# A nanobody against a Paenibacillaceae metallophosphoesterase

The starting design is a 122-residue nanobody that lays its CDR3 along a strand of the target, a metallophosphoesterase from Paenibacillaceae. All structures and binding outcomes here come from computation, not experiment.

Target, possibly one domain of the protein: MMISQKEEVYTTVHDQEVVLLDMNQGKYFGLEGAAMALWNELSQGPVTTSAILEKWKTIYDQAEDELNSLLTQSLEELTAKRLVVVDT

Starting nanobody: QWQLVESGGGLVQAGGSLRLSCTASGFTKIIKKIGWYRQTAGNEREWVAFIRSDGSIGYADSVKGRFTISRDNAKNTVYLQMNSLKPEDTAVYYCAALVRGPGPAGLFEYYWGQGTPVTVSS

This is the structural model for those sequences.
């Protein structure tokens, strides 16, 4: 599953918080945890979910099932708020 | 159903003080943090200060030492004490609540009050 950041969503950082401004929706979002990690994986362009999971398995101590659950939930939340685009 | 109601803005001379209040009501989800942004015409909103649900506090460098954020949980109210005000502090001050999304992933949406104007004259 190929995923990417939606265009015209601008990223800022202040006081250890990632803040997104979606110009099309006129809305602001804050990111922490897994949602922030997923967003950052997409900063250089489209990436597959399998590639992200394999990278996370090398970085984090959690079990693969937990990492996959966090990735899936993060994608679900970001897609529901129209911040991420899914390409098949 | 949810509301963020600000008050306390106004006109003050440089060196003066103001105290802003923001009362939150009707939120069905956990407020992760609540605080203040400010905006001048033609610019994006600038973060000022926030207080997290665990009580931790953050300030923008431009206000550190002059502004103090505090919370009264019984009244569901957050205060911004603004001391030693400068003309550069002139802006519309917005209460902002960062509310947890439906899942554990760490995506939060900002909710905004109506804004309270602050003018600091020289």
């Amino acid at each position: 599953m190929m995923i990417s950041q939606k265009e015209e969503v601008y990223t800022t950082v202040h006081d250890q918080e990632v803040v997104l401004l979606d110009m099309n929706q006129g809305k602001y979002f804050g990111l922490e945890g897994a949602a922030m990690a997923l967003w950052n994986e997409l900063s250089q362009g489209p990436v597959t979910t399998s590639a992200i999971l394999e990278k996370w398995k090398t970085i984090y101590d959690q079990a693969e099932d937990e990492l996959n659950s966090l990735l899936t939930q993060s994608l679900e939340e970001l897609t529901a708020k129209r911040l991420v685009v899914v390409d098949t | 159903q949810w509301q963020l109601v600000e008050s306390g803005g106004g006109l003050v001379q440089a060196g003066g003080s103001l105290r802003l209040s923001c009362t939150a009501s009707g939120f069905t989800k956990i407020i992760k943090k609540i605080g203040w942004y400010r905006q001048t015409a033609g610019n994006e909103r600038e973060w000022v200060a926030f207080i997290r649900s665990d009580g931790s506090i953050g300030y923008a460098d431009s206000v550190k030492g002059r502004f103090t954020i505090s919370r009264d949980n019984a009244k569901n109210t957050v205060y911004l004490q603004m001391n030693s005000l400068k003309p550069e502090d002139t802006a519309v001050y917005y209460c902002a609540a960062l509310v947890r999304g439906p899942g554990p992933a760490g995506l939060f949406e900002y909710y905004w009050g109506q804004g309270t104007p602050v003018t600091v004259s020289s």

Numbering runs sequentially along each chain, without an antibody scheme. Binder G106, F108 and Y110 make backbone hydrogen bonds to target E32, G30 and Y28. Between them, binder L107 sits where the strand meets a helix, and E109 pairs with target K27 and K81. From CDR1, K32 and K33 form salt bridges to target E32 and E17.

Each round mutates the template, meaning the best nanobody so far.

## Round 1: G58I

G58, in CDR2, only grazes target D15. With isoleucine there, predicted affinity increases, and G58I enters the template. The new side chain packs against D15, probably filling space that glycine leaves empty. That seems to outweigh the packing lost between framework Y37 and target H14, and between framework W47 and target D15.

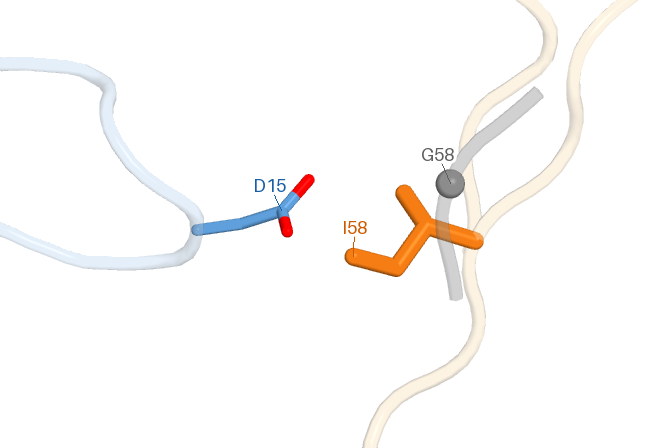
G58I beside target D15, with the old side chain gray, the new one orange and target residues blue. Here and below, any dashes link polar atoms that lie close in one sampled model; the text goes by what most predictions agree on, which may be fewer bonds.

## Round 2: K33N, P104K and E109D

K33 pairs with target E17, P104 brushes target Q73 and E77, and E109 bridges target K27 and K81 while resting on F29. The result is a large predicted loss, and the complex cannot be modelled reliably. Asparagine removes a charge and aspartate shortens the reach to the lysines, but no mutation can be blamed individually.

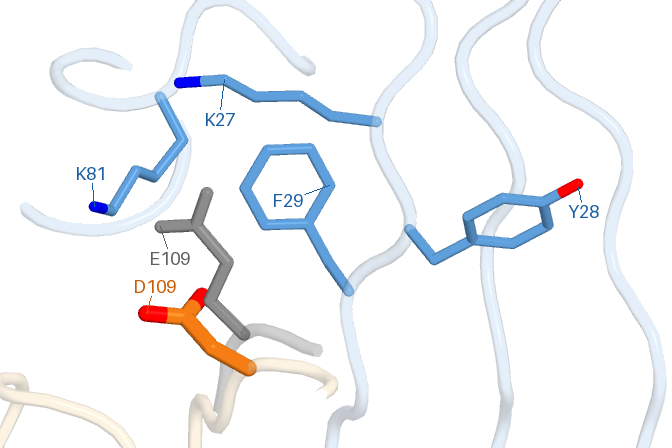
E109D with target K27, Y28, F29 and K81.

## Round 3: L107K

L107 nestles among target F29, L31, E77, L78 and K81. Lysine is predicted to impair binding severely, and no convincing pose emerges. The likely cost is burying a charge in a mostly hydrophobic pocket.

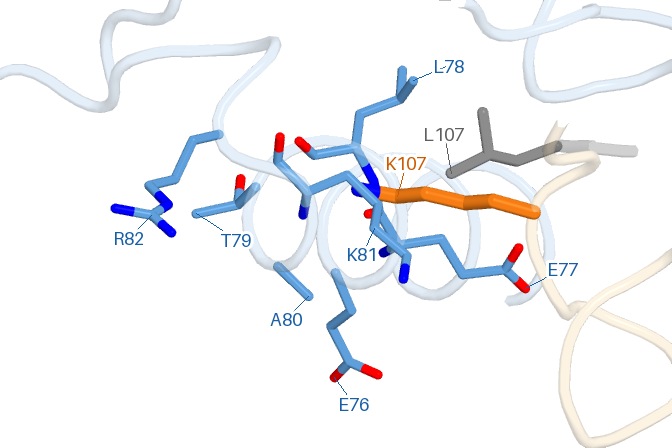
L107K laid onto the template's pose, beside target E77, L78 and K81.

## Round 4: G106Y and E109W

G106 bonds to the backbone of target E32, and E109 holds the two target lysines. Predicted affinity decreases sharply, with no dependable binding mode. Tyrosine may crowd the close backbone pairing, and tryptophan cannot form salt bridges, so either could be responsible.

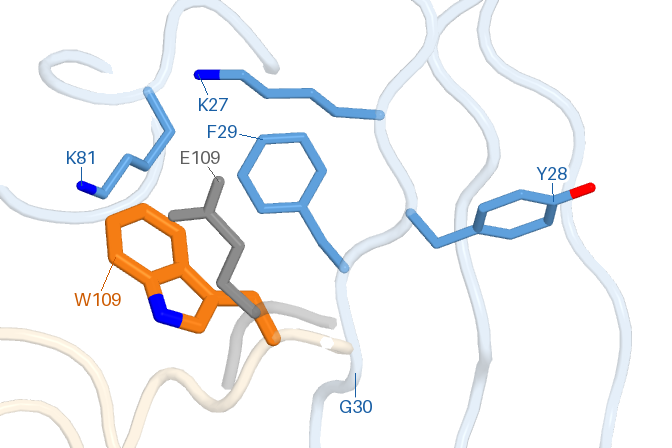
E109W with target K27, F29 and K81.

## Round 5: I58T, A105V and Y110D

I58 rests on target D15. A105 bonds to the backbone of target A34 and A35 and lies against S74 and E77, while Y110 covers target V19, Y28 and F29. The predicted loss is large, leaving the binder's placement uncertain. Valine may be too broad for the alanine's niche, and aspartate seems ill suited to the tyrosine's nonpolar patch.

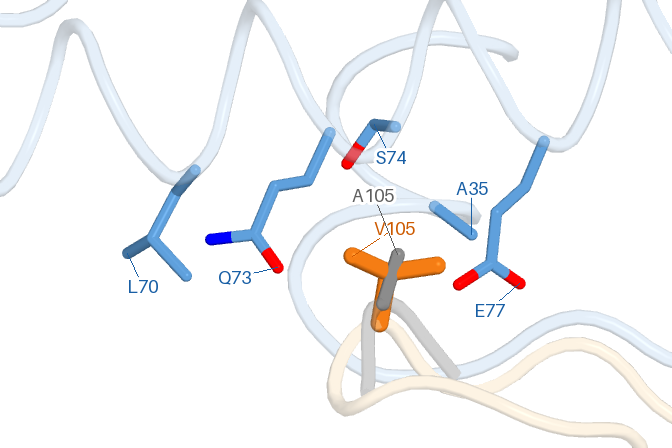
A105V among target A35, S74 and E77.

## Round 6: P104L, L107F and Y110T

P104 skims the target helix, L107 fills the adjacent pocket, and Y110 lies over target V19, Y28 and F29. Together the mutations are predicted to impair binding greatly. Without a trustworthy structure, an overfilled pocket and a missing ring at 110 remain guesses.

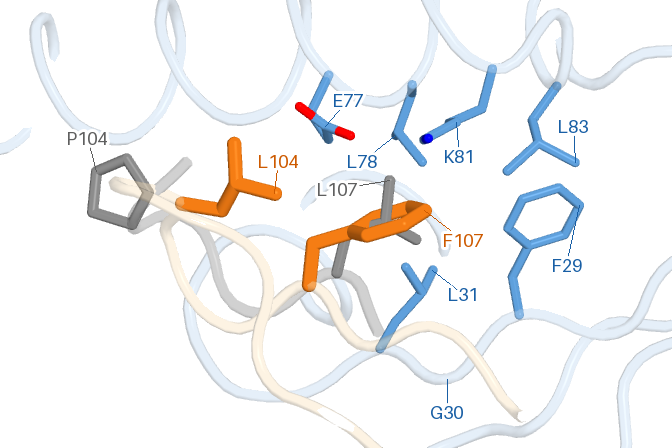
L107F and P104L with target F29, L31, E77, L78 and K81.

## Round 7: R52K, I58H and E109M

In the template, CDR2 residue R52 forms a salt bridge to target D15, which I58 also touches, and E109 pairs with target K27 and K81. Predicted affinity decreases steeply, and the pose is unresolved. Losing the charge at 109 is a plausible cause, though the CDR2 mutations may contribute.

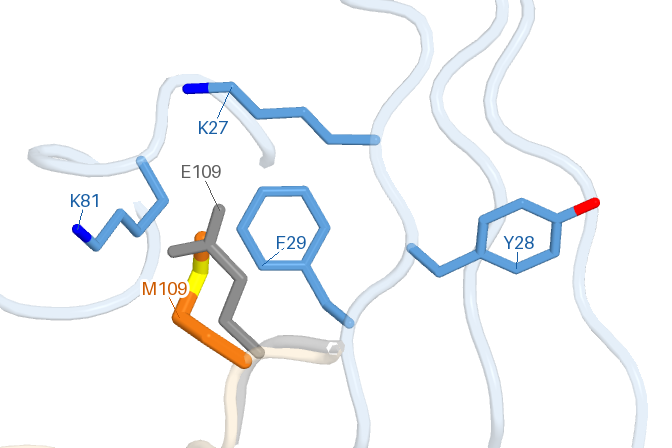
E109M with target K27, Y28, F29 and K81.

## Round 8: R52Q and L107T

R52 pairs with target D15, and L107 reaches target F29 and L78. This combination gives a large predicted loss and no settled pose. Glutamine lacks the charge, and threonine is smaller and more polar than leucine, so two separate contacts may suffer.

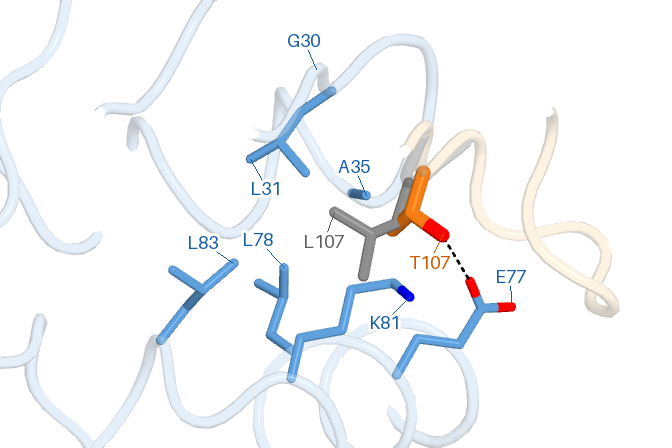
L107T with target L31, E77, L78 and K81.

## Round 9: E109V

E109 lies across target F29, between K27 and K81. Valine alone is predicted to impair binding severely, and the binder cannot be placed with confidence. This isolates the glutamate's importance, probably because it has both the charge and the length to engage the lysines.

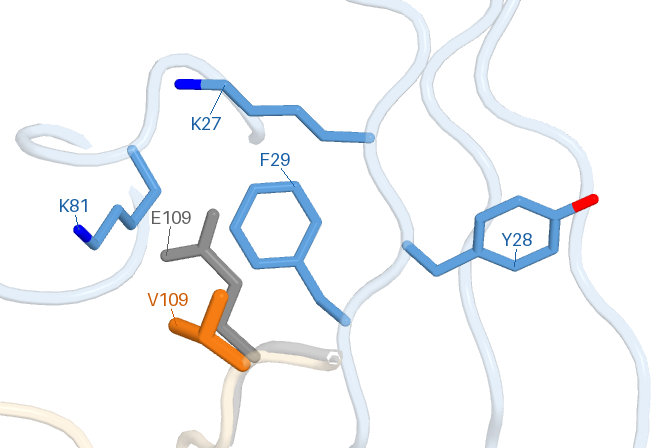
E109V with target K27, Y28, F29 and K81.

## Round 10: I58L, G106K and E109K

I58 contacts target D15, G106 pairs with the backbone of target E32, and E109 bridges the target lysines. Predicted affinity decreases greatly, with no credible complex to inspect. Repulsion between K109 and those lysines is an obvious suspect, but its share cannot be separated out.

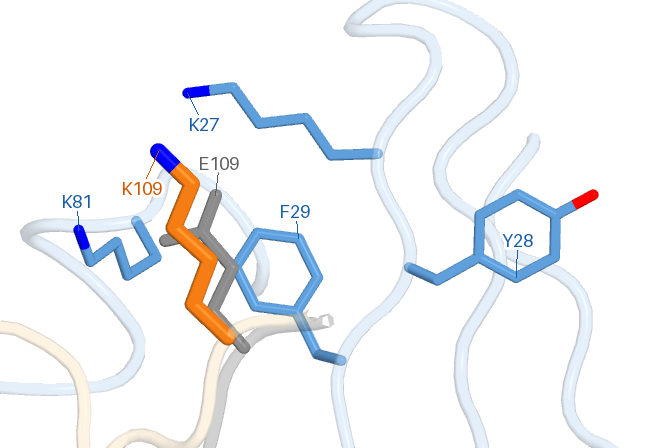
E109K laid onto the template's pose, with target K27, F29 and K81.

## Round 11: G103S and Y110A

G103 makes glancing contact with target E77, while Y110 covers target V19, Y28 and F29. A large predicted loss follows, and the binding mode is undefined. Alanine removes most of the packing surface at 110, although serine could also restrict the loop's shape.

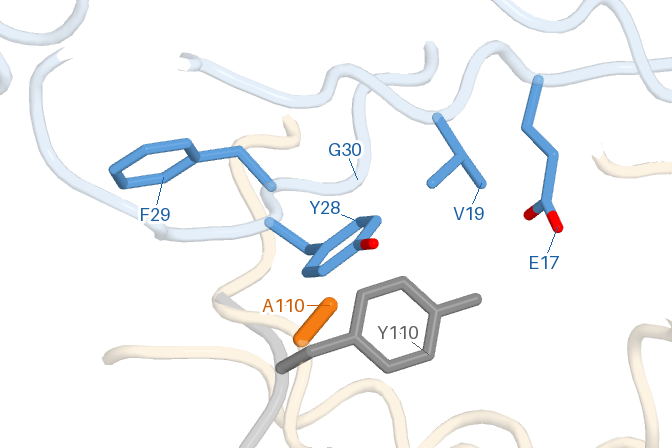
Y110A with target V19, Y28 and F29.

## Round 12: K29S, I30S and F108S

K29 and I30, in CDR1, have no persistent target contact. F108 lies against target G30 and E32 and bonds to the G30 backbone. The three serines are predicted to improve binding, and all join the template.

S108 keeps the backbone bond and gives up the packing, so the ring appears dispensable. The contacts do not explain the gain, which could come from any of the three.

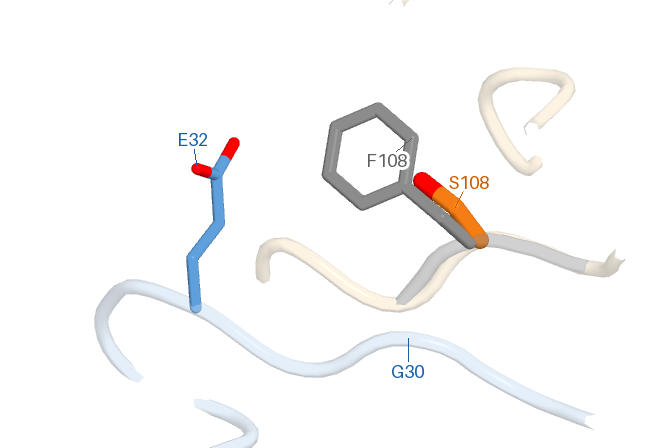
F108S beside target G30 and E32.

## Round 13: L107V and Y110F

L107 touches target F29, L31, E77, L78 and K81, and Y110 covers the patch around target Y28. Predicted affinity is essentially unchanged, so the template stays. V107 reaches only target L31 and L78, while F110 preserves the tyrosine's packing and backbone bond. Apparently the hydroxyl is optional, and in this pairing the pocket accepts a smaller aliphatic group.

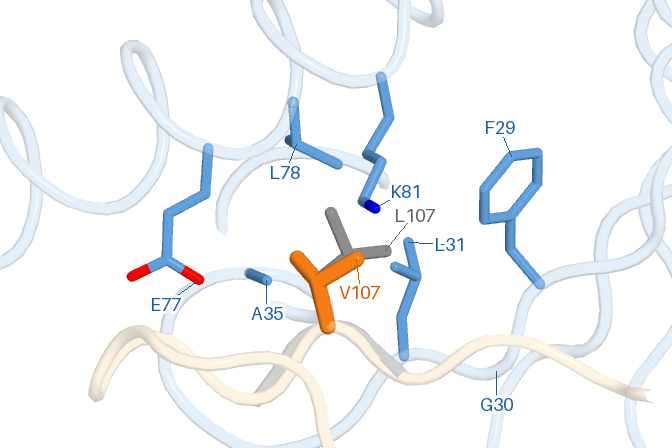
L107V with target F29, L31, L78 and K81.

## Round 14: I57T and G101E

Neither I57 in CDR2 nor G101 in CDR3 touches the target consistently. The pair brings a predicted gain, and both are carried forward. E101 packs against target K81 and forms a salt bridge with it, and binder P104 now reaches target L70. T57 still makes no steady contact, so the new charge pair is the likelier explanation, though it is not tested alone.

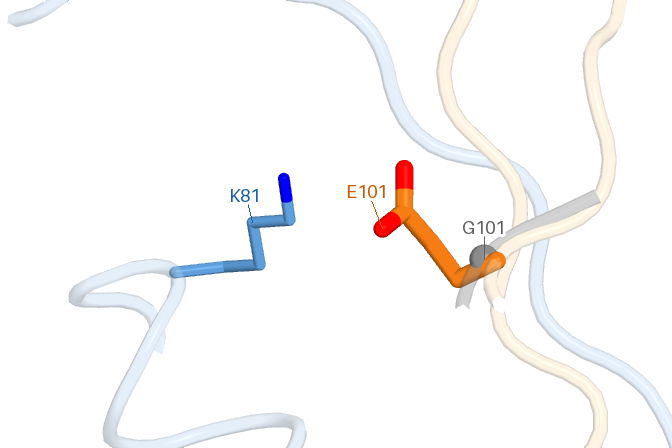
G101E beside target K81.

## Round 15: L107S

In this template, L107 contacts target F29, E77, L78 and K81. With serine, predicted affinity decreases sharply. S107 hydrogen-bonds to target E77 and K81 but loses F29 and L78. Binder P104 also leaves target L70, and binder E109 loses its bridge to K81. New polar bonds seem a poor exchange for a hydrophobic anchor that may also position its neighbours.

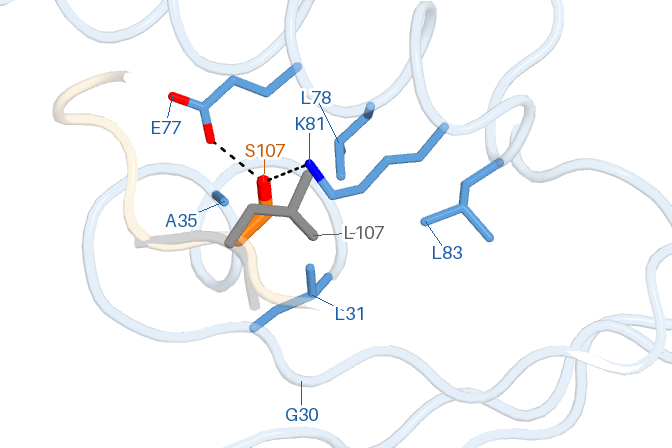
L107S with target E77, L78 and K81.

## Round 16: I58K

I58 packs against target D15. Lysine produces a predicted loss and is not kept. It only brushes target D15 and Q16, forming no salt bridge, although binder F50 gains packing against D15. Close packing appears to matter more here than a complementary charge.

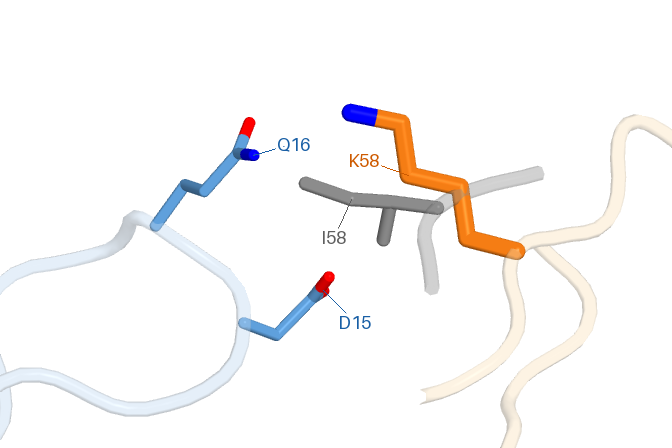
I58K beside target D15 and Q16.

## Round 17: R52L and P104T

R52 pairs with target D15, and P104 rests on target L70 and Q73. These mutations are predicted to impair binding substantially. L52 has no lasting target contact, and T104 trades the proline's packing for a backbone hydrogen bond to target E77. Binder W47 and Y110 gain packing on target D15 and E17 respectively, apparently too little to compensate. Either mutation could dominate.

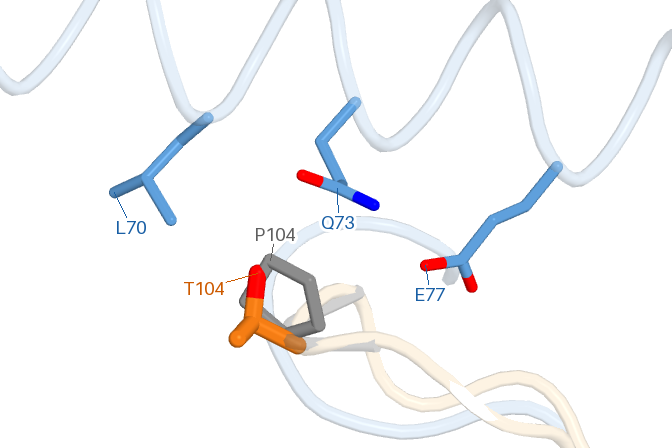
P104T with target L70, Q73 and E77.

## The resulting design: K29S, I30S, I57T, G58I, G101E and F108S

The best design is the template from round 14, with a confidently modelled interface and a large predicted gain over the start.

Final nanobody: QWQLVESGGGLVQAGGSLRLSCTASGFTSSIKKIGWYRQTAGNEREWVAFIRSDGSTIYADSVKGRFTISRDNAKNTVYLQMNSLKPEDTAVYYCAALVREPGPAGLSEYYWGQGTPVTVSS

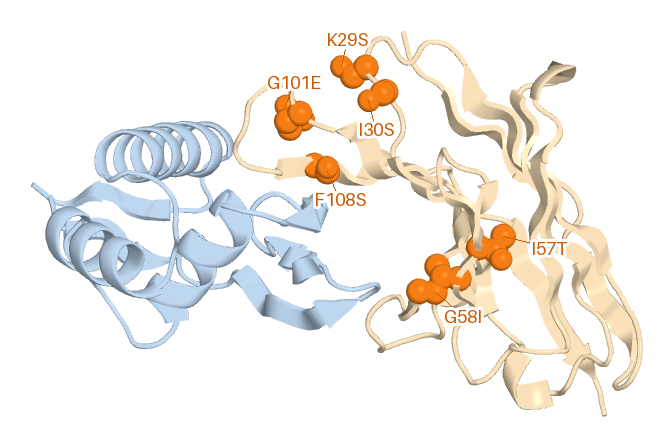
The final complex, with the target pale blue, the binder pale orange and the side chains that differ from the start as orange spheres.

## What this target wants

The predictions favor a CDR3 whose backbone, from 105 to 110, pairs with target Y28, G30, E32, A34 and A35. The clearest side-chain preferences are an aliphatic residue at binder 107 and glutamate at 109, between target K27 and K81. Combined mutations suggest keeping an aromatic ring at 110, while serine suffices at 108.

Around this core, the models favor isoleucine at binder 58 against target D15, and probably glutamate at 101 for target K81. Keeping binder R52, P104, A105 and G106 looks prudent, though each changes only alongside other mutations.

The predictions argue against polar or charged residues at 107, removing or reversing the charge at 109, and small residues at 110. They also discourage trading established packing for a nearby opposite charge, as with lysine at 58.